Target, a STAS domain-containing protein from an unclassified Streptomyces: MLELVERNGGVVTASLPVDVDFHTGPAIRSAGEALLTDDCRVLILDASSVECLDSSGITVILGFWRRLEATGGTLILATPDEHVQARLVMLGLDTVLSVTDSVTEARVMAHRAARADTPGARLHALPGTADTEAEAG

Starting design, a 92-residue minibinder: PEEKLRRIKRLLERLRNNPDVREAAEELIEILEELRDEIPSAKKLFSLMIRLARKALRTKNPEVRRELIDMLFNILNFVMEIYEEEKEEDSD

Modelled complex:
């Protein structure tokens, strides 16, 4: 089953089950629909446990990607397993999805992107060019 | 674009049954390129299908080729759903 791992701001991390295929696809789709609220900007899918990934399962992932793209979001697929990576590259998914070697890398990428979009970061910038935070200069 | 989507489906059925047909893969790529221009909301998916079709044409491993063709078929079904949804929205 697709399991929620963490929700932090607009970034959701969820883990994929061992099998992501024709049999599990409908349940994964339903669970993902529940996780993908309108305020989700980035979905990180942790594929570290995945052993079976067929074209039906990949289509479910593409469905999540399409929903995120419609609202300006993105999907990051994190997979440390070389077999899963090789299948993703063979199937060209790396040209559509963001693929990383680890959830840690995916989280860094996601949070950097979310921070850059935050208007509040611009609001506390003081007028002028001088940086007054470090008085020691 | 409906006729082209049906032709793509027919070409994929041929490739699934006889994955060693180079000419069918080349025709598939040409039609996919046309559809990519005609259905911009699925542009990235058509680009993926083109890459998969080119890989299917180049690979000598029949198991890999079969997997690529299966993926193409599943992406086509997904793209057809997107196209039908957008036709309904544009009908307003």
């Amino acid at each position: 089953m697709l399991e929620l791992v963490e929700r932090n701001g607009g970034v959701v991390t969820a883990s994929l089950p061992v099998d992501v295929d024709f049999h599990t696809g409908p349940a994964i789709r339903s669970a993902g629909e529940a996780l993908l609220t309108d305020d989700c900007r980035v979905l990180i899918l942790d594929a570290s446990s995945v052993e079976c990934l067929d074209s039906s399962g990949i289509t479910v992932i593409l469905g999540f990607w399409r929903r995120l793209e419609a609202t300006g979001g993105t999907l990051i697929l994190a997979t440390p397993d070389e077999h899963v990576q090789a299948r993703l590259v063979m199937l060209g998914l790396d040209t559509v999805l963001s693929v990383t070697d680890s959830v840690t890398e995916a989280r860094v990428m996601a949070h950097r992107a979310a921070r850059a979009d935050t208007p509040g970061a611009r609001l506390h910038a003081l007028p002028g060019t001088a940086d007054t935070e470090a008085e020691a200069g | 674009p409906e006729e082209k989507l049906r032709r793509i489906k027919r070409l994929l059925e041929r490739l699934r049954n006889n994955p060693d047909v180079r000419e069918a893969a080349e025709e598939l790529i040409e039609i996919l390129e046309e559809l990519r221009d005609e259905i911009p909301s699925a542009k990235k998916l058509f680009s993926l299908m083109i890459r998969l079709a080119r890989k299917a044409l180049r690979t000598k491993n029949p198991e890999v080729r079969r997997e690529l063709i299966d993926m193409l078929f599943n992406i086509l079904n997904f793209v057809m759903e997107i196209y039908e949804e957008e036709k309904e929205e544009d009908s307003d």

The site was a mostly helical face of the target, with hydrophobic I58, L62, W65, M90, L91 and V96, a loop glycine at G92, polar S55 and T59, and charged R66, E69 and R87. The binder lay against it with its third and fourth helices. However plausible they look, all the structures and binding effects here were computed, not measured.

Round 1 tried R51→Y/E67→M. Binder R51, on helix 3, rested against target T95, and E67, on helix 4, formed a salt bridge with target R87. The prediction classed the pair as affinity-neutral, so the starting design remained the current lead. Y51 hydrogen-bonded to the backbone of target V89 and M90 and lay against L91 and G92, while M67 met target M90 and L91. Those gains may have been cancelled by losing the salt bridge and binder K55's hydrogen bond to target V89.

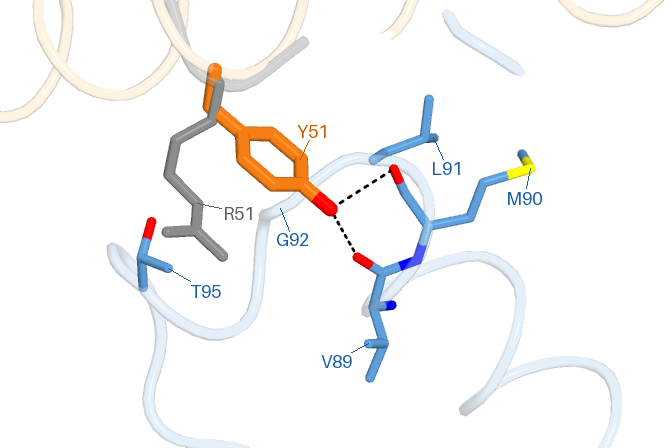
R51→Y, with the old side chain gray, the new one orange, and target V89, M90, L91, G92 and T95 blue. Here and below, any dashes link polar atoms that lie close in one sampled model; a bond that most other predictions lack is treated as absent in the text.

Round 2 tried F78→L on helix 4, where the phenylalanine covered target T59, L62, G63 and R66. With leucine swapped in, the design ended up a stronger predicted binder and became the current lead. L78 kept only target L62 and G63, so extra contact was not the explanation. Perhaps leucine fitted more comfortably than a rigid ring against the helix surface at that glycine.

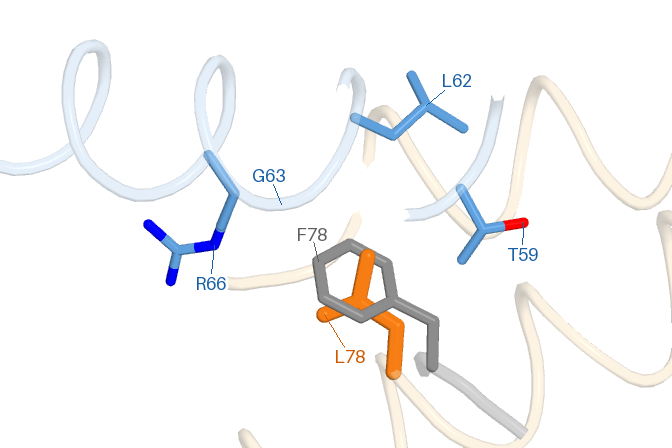
F78→L beside target T59, L62, G63 and R66.

Round 3 combined L45→P/L48→F/R51→D/D70→N. Binder L45 sat on target W65 and L48 on target G92, L93 and V96, while R51 and D70 only grazed target T95 and S55, respectively. The variant was predicted to be strongly affinity-lowering and was dropped. P45 and F48 kept the same partners, but D51 had none, and binder L52 and K55 lost contacts with target L91 and V89. Proline distorting helix 3 is a reasonable suspect, though it was not tested alone.

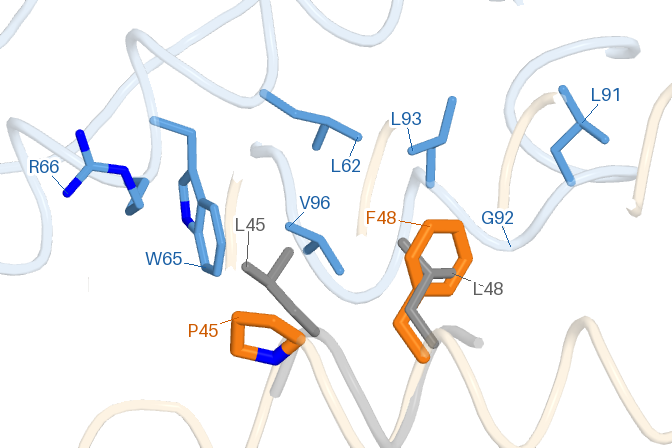
L48→F and L45→P near target W65, G92, L93 and V96.

Round 4 tried S41→H/E67→R/D70→H/L78→I. Binder S41, in a loop, had no steady partner, E67 paired with target R87, D70 brushed target S55, and L78 sat on target L62 and G63. What this produced was much weaker predicted binding. The histidines gained nothing, I78 shifted onto target T59, L62 and R66, and R67 lost the salt bridge. Placing a positive charge near target R87 probably contributed.

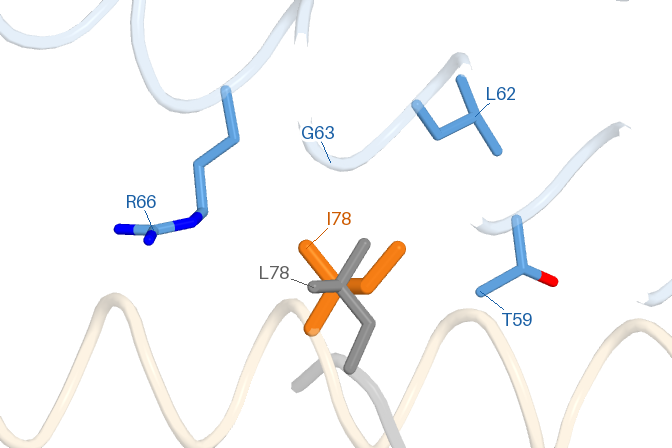
L78→I beside target T59, L62, G63 and R66.

Round 5 tried D70→H/M71→T on helix 4, where D70 skimmed target S55 and M71 lay against target S55 and I58. With both in place, the modelled binder underperformed the current lead. H70 stayed as peripheral as the aspartate, while T71 hardly reached target S55 and L91 and lost I58. Threonine was probably too short and polar for that spot.

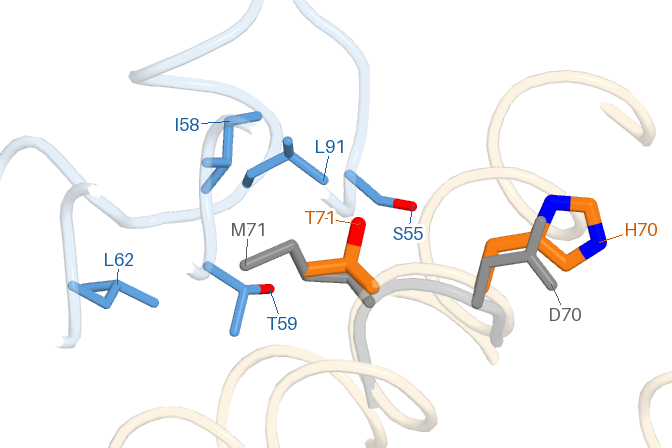
M71→T and D70→H near target S55, I58 and L91.

Round 6 tried L78→V, changing the leucine that rested on target L62 and G63. The variant was predicted to bind worse. V78 lost both partners and made only glancing contact with target T59 and R66. Since leucine had beaten both phenylalanine and valine, the position seemed to reward a particular reach and shape.

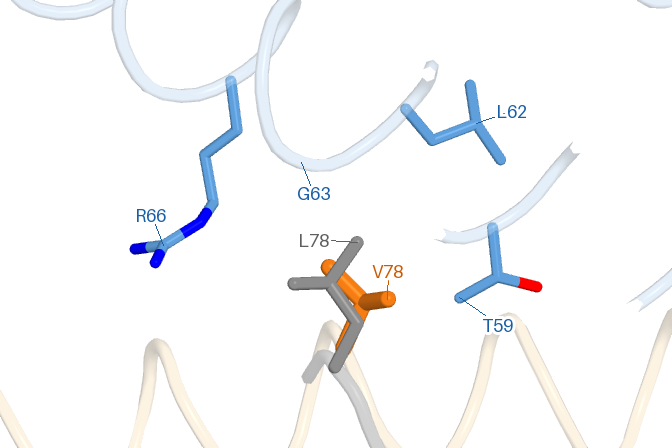
L78→V beside target T59, L62, G63 and R66.

Round 7 tried E2→M/N74→H. Binder E2, on helix 1, had no steady target contact, while N74, on helix 4, hydrogen-bonded to target S55 and touched T59. The computed verdict was affinity-neutral, and neither change was kept. M2 stayed unengaged, H74 lay against target S55, S56 and T59, and binder R51 gained a hydrogen bond to target T95. Broader packing may have compensated for the asparagine's lost hydrogen bond.

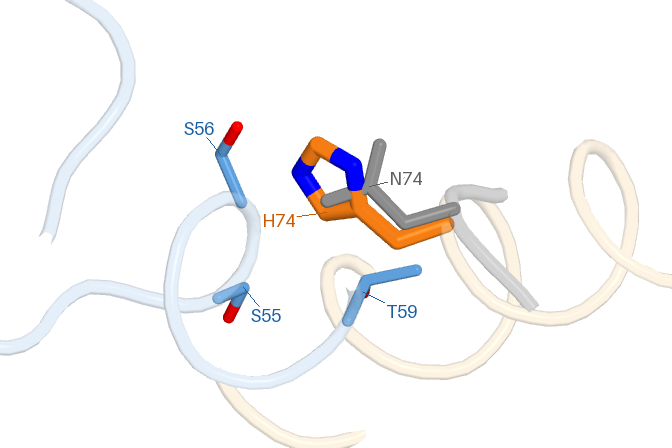
N74→H beside target S55, S56 and T59.

Round 8 combined L52→E/E67→K/L68→I/N74→E. Binder L52 contacted target L91, E67 paired with target R87, L68 grazed target M90 and L91, and N74 engaged target S55 and T59. Swapping these in left a far weaker predicted binder. It could not be placed reliably on the target, so there were no new contacts to read. A charge facing target L91 and a reversed charge near R87 were both plausible causes.

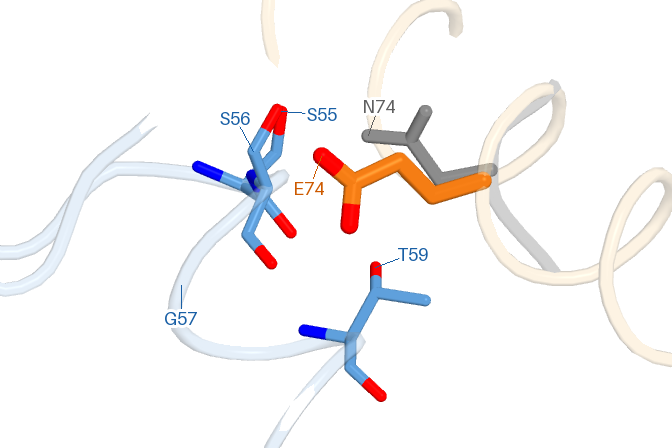
N74→E, with the variant laid onto the earlier design's pose, near target S55, S56, G57 and T59.

Round 9 tried A42→E/R51→Y. Binder A42, in a loop, had no lasting contact, and R51 only just reached target T95. The variant came out as affinity-enhancing in the prediction and became the current lead. E42 formed a salt bridge with target R66, which also gained a salt bridge from binder E86 and packing from binder L45. Y51 hydrogen-bonded to the target's M90 backbone and covered L91 and G92. Both the charge pairing and the ring's fit may have helped, as neither change was tested alone.

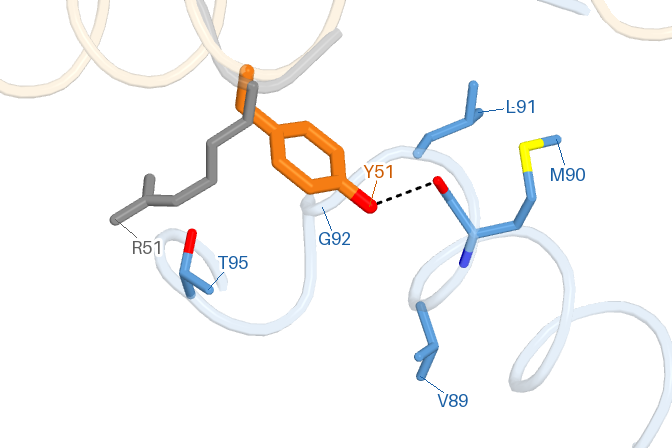
R51→Y beside target V89, M90, L91, G92 and T95.

Round 10 tried L48→K/D70→Q, where L48 rested on target G92 and D70 brushed target S55. With these in place, the binder was predicted to underperform the current lead. K48 hydrogen-bonded to target T95 and the G92 backbone and touched V96, while Q70 remained marginal. However, binder Y51 lost its hydrogen bond to target M90 and its contact with L91. The new bonds may not have repaid that disruption and the cost of partly burying a charge.

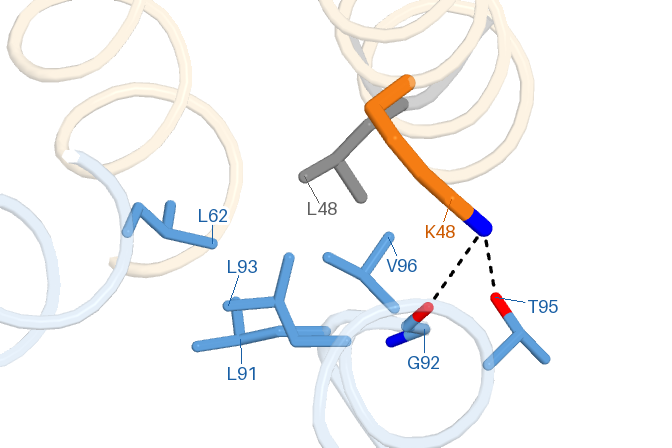
L48→K near target G92, L93, T95 and V96.

Round 11 tried N74→H/L78→Q. Binder N74 lay against target T59, and L78 against target L62 and G63. The variant bound far worse in the model. H74 made its round 7 contacts, while Q78 left the leucine's partners to hydrogen-bond with the target's T59 backbone. Binder Y51, M71 and E86 also lost interactions. Histidine had been tolerated before, which pointed to the polar glutamine at a hydrophobic contact.

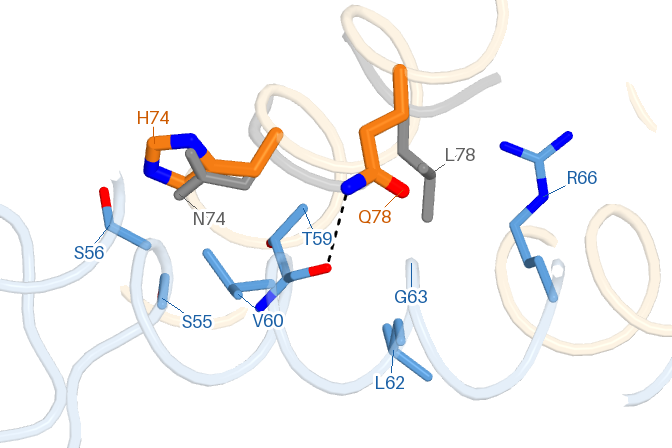
L78→Q and N74→H near target S55, S56, T59, L62 and G63.

Round 12 tried E30→R/N74→H. Binder E30, on helix 2, had no steady partner, and N74 touched target T59. The predicted classification was affinity-neutral, leaving the current lead unchanged. R30 found no partner either, and H74 again spread over target S55, S56 and T59, apparently to little benefit.

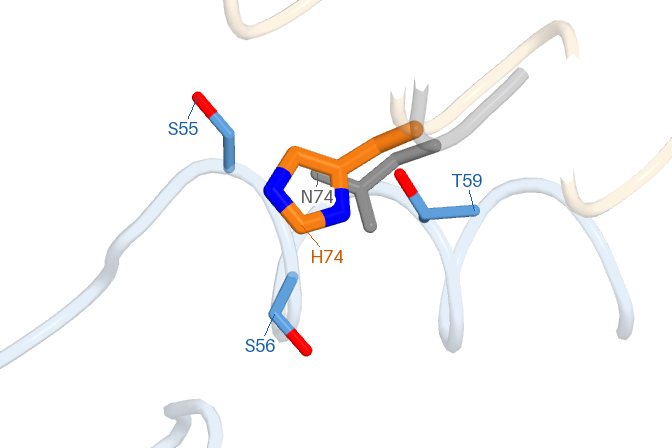
N74→H with target S55, S56 and T59.

Round 13 tried N74→H alone, replacing the asparagine next to target T59. With that swap, the design was predicted to bind just like the current lead, which stayed. H74 met target S55, S56 and T59 as before, and binder L45 slipped off target R66. This served as a control for round 11, tying that large loss to L78→Q.

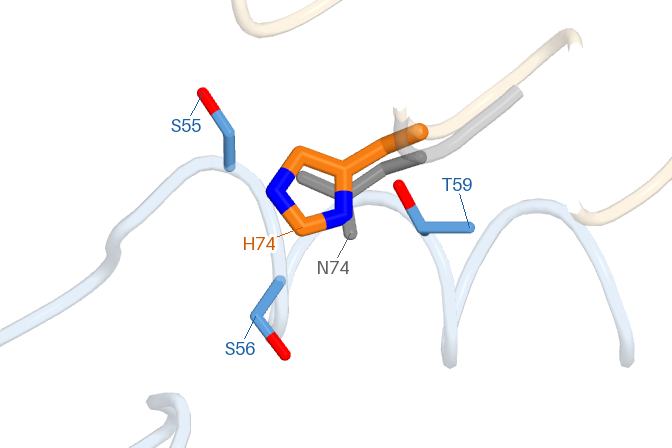
N74→H against target S55, S56 and T59.

Round 14 combined E67→L/D70→L/L78→Y/E81→S on helix 4. E67 and E81 formed salt bridges with target R87 and R29, respectively, D70 grazed target S55, and L78 sat on target L62 and G63. The variant was predicted to be affinity-preserving and was not adopted. Both salt bridges went, but L67 met target M90, L70 met target S55, and Y78 covered target T59, G63 and R66. New packing may have balanced the lost charge pairs.

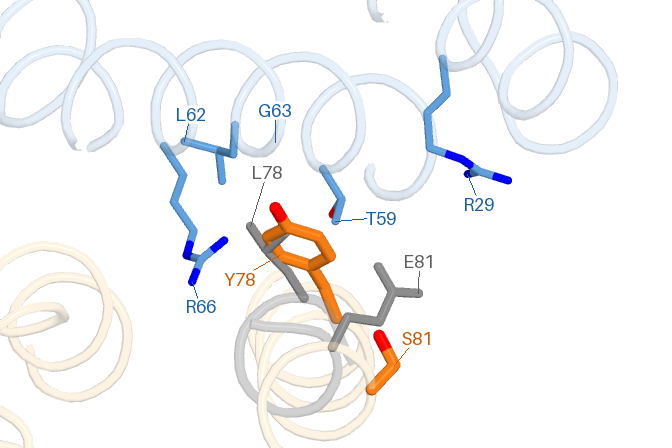
L78→Y and E81→S near target R29, T59, L62, G63 and R66.

Round 15 combined A24→N/K60→D/L68→Y/M71→L. Binder A24, on helix 2, and K60, in a loop, had no steady contacts. L68 skimmed target M90 and L91, and M71 touched target S55, I58, T59 and L91. What these changes produced was tighter predicted binding, and all four entered the current lead. Y68 settled against target M90 and L91, L71 kept target S55, I58 and L91, and N24 and D60 stayed unengaged. The larger ring plausibly closed a gap, though its share could not be separated from the rest.

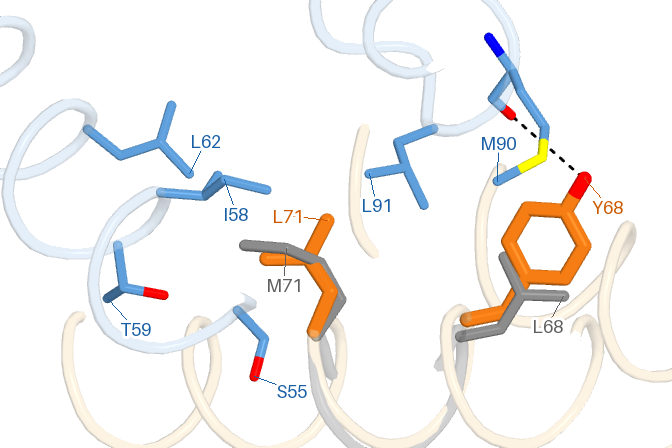
M71→L and L68→Y near target S55, I58, M90 and L91.

Round 16 tried E33→R at a helix 2 position with no steady target contact. With it in place, the modelled binder matched the current lead, and the change was not kept. R33 did not engage the target either, which probably explains why reversing the charge mattered so little.

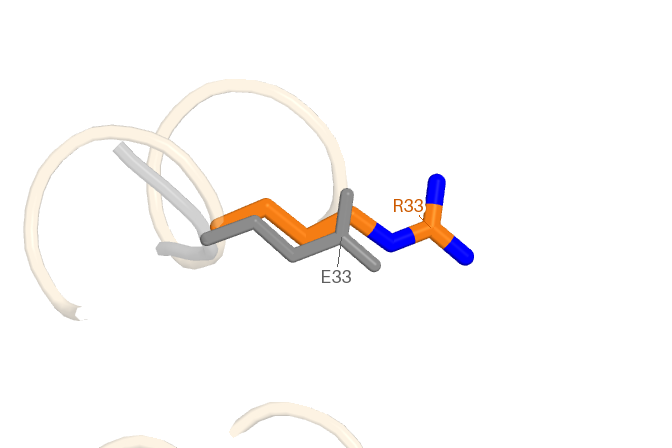
E33→R, with no target residue close enough to draw.

Round 17 tried L52→A/I82→Q. L52, on helix 3, leaned on target L91, and I82, on helix 4, on target R66. The variant was predicted to bind far worse. A52 no longer reached the target, and although Q82 still touched target R66, binder E86 lost its salt bridge there. Binder E67 and L71 also came away from target L91 and I58. Removing hydrophobic support from both helices may have loosened the whole interface.

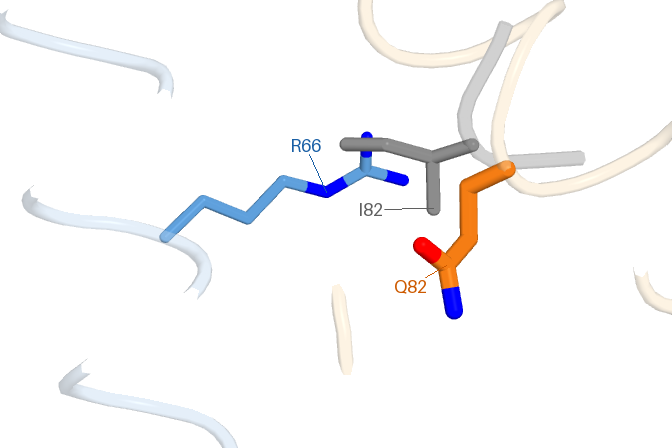
I82→Q beside target R66.

Round 18 tried S41→Y/V64→Y. Binder S41 lightly touched target R66, and V64, on helix 4, did the same to target M90. The pair was classed as affinity-neutral in the prediction and was left out. Y41 remained marginal, while Y64 made fuller contact with target M90. The contacts did not explain why that brought no gain.

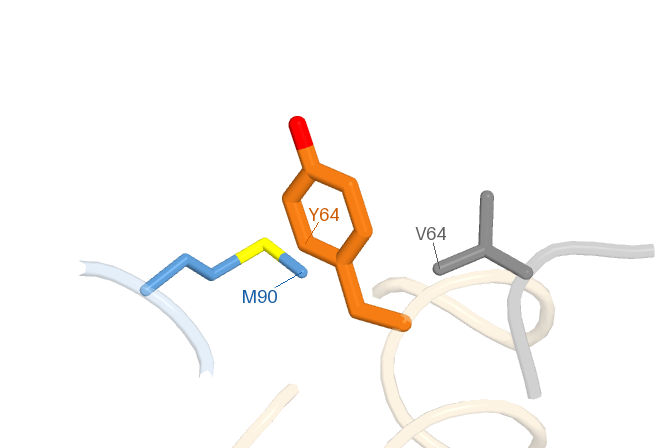
V64→Y beside target M90.

Round 19 tried L48→T/E86→Y. Binder L48 rested on target G92 and V96, and E86, on helix 4, paired with target R66. With these swapped in, the design ended up a weaker predicted binder. T48 only brushed target L91, L93 and V96, and Y86 had no steady partner. The thinner packing, the missing salt bridge or both could have been responsible.

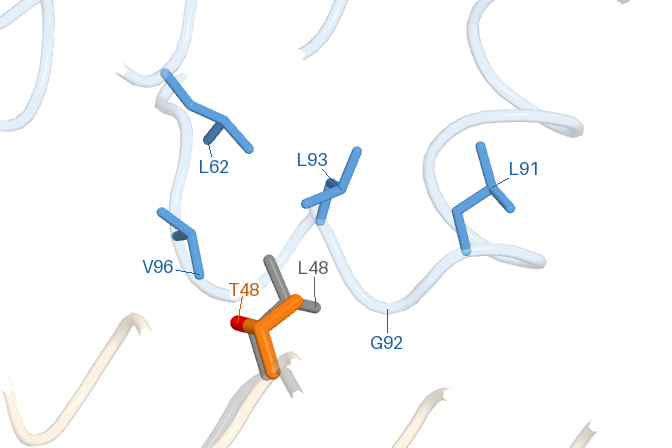
L48→T near target L91, G92, L93 and V96.

The best design overall came from round 15. It carried A24→N/A42→E/R51→Y/K60→D/L68→Y/M71→L/F78→L and was predicted to bind far better than the start, with a confidently modelled interface.

Its sequence: PEEKLRRIKRLLERLRNNPDVRENAEELIEILEELRDEIPSEKKLFSLMIYLARKALRTDNPEVRREYIDLLFNILNLVMEIYEEEKEEDSD

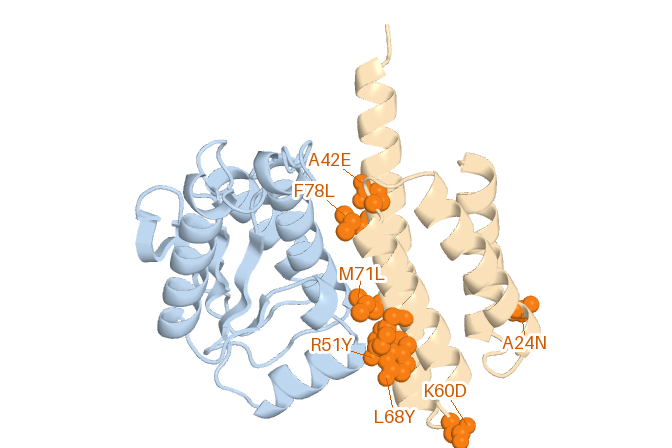
The final complex, with the target pale blue, the binder pale orange and the side chains that differ from the start as orange spheres.

Against this target, the predictions favored a closely fitted hydrophobic center on binder helices 3 and 4. The clearest preference was leucine at 78, over target L62 and G63. The best design also placed L45 on target W65, L48 on target G92 and V96, L52 on target L91, L71 on target I58 and L91, I75 on target L62, and I82 on target R66. Tyrosines at binder 51 and 68 covered target M90 and L91, although each arrived alongside other changes.

Around that center, the predictions favored complementary charges: binder E42 and E86 with target R66, E67 with target R87, E81 with target R29, and K44 with target E69. Binder position 74 accepted asparagine or histidine, and changes at 2, 30 and 33 made little apparent difference. The predictions argued most directly against valine or glutamine at 78. With less certainty, since these came in combinations, they also disfavored proline in helix 3, a positive charge at 67, and small, polar or charged replacements at 48, 52 and 71.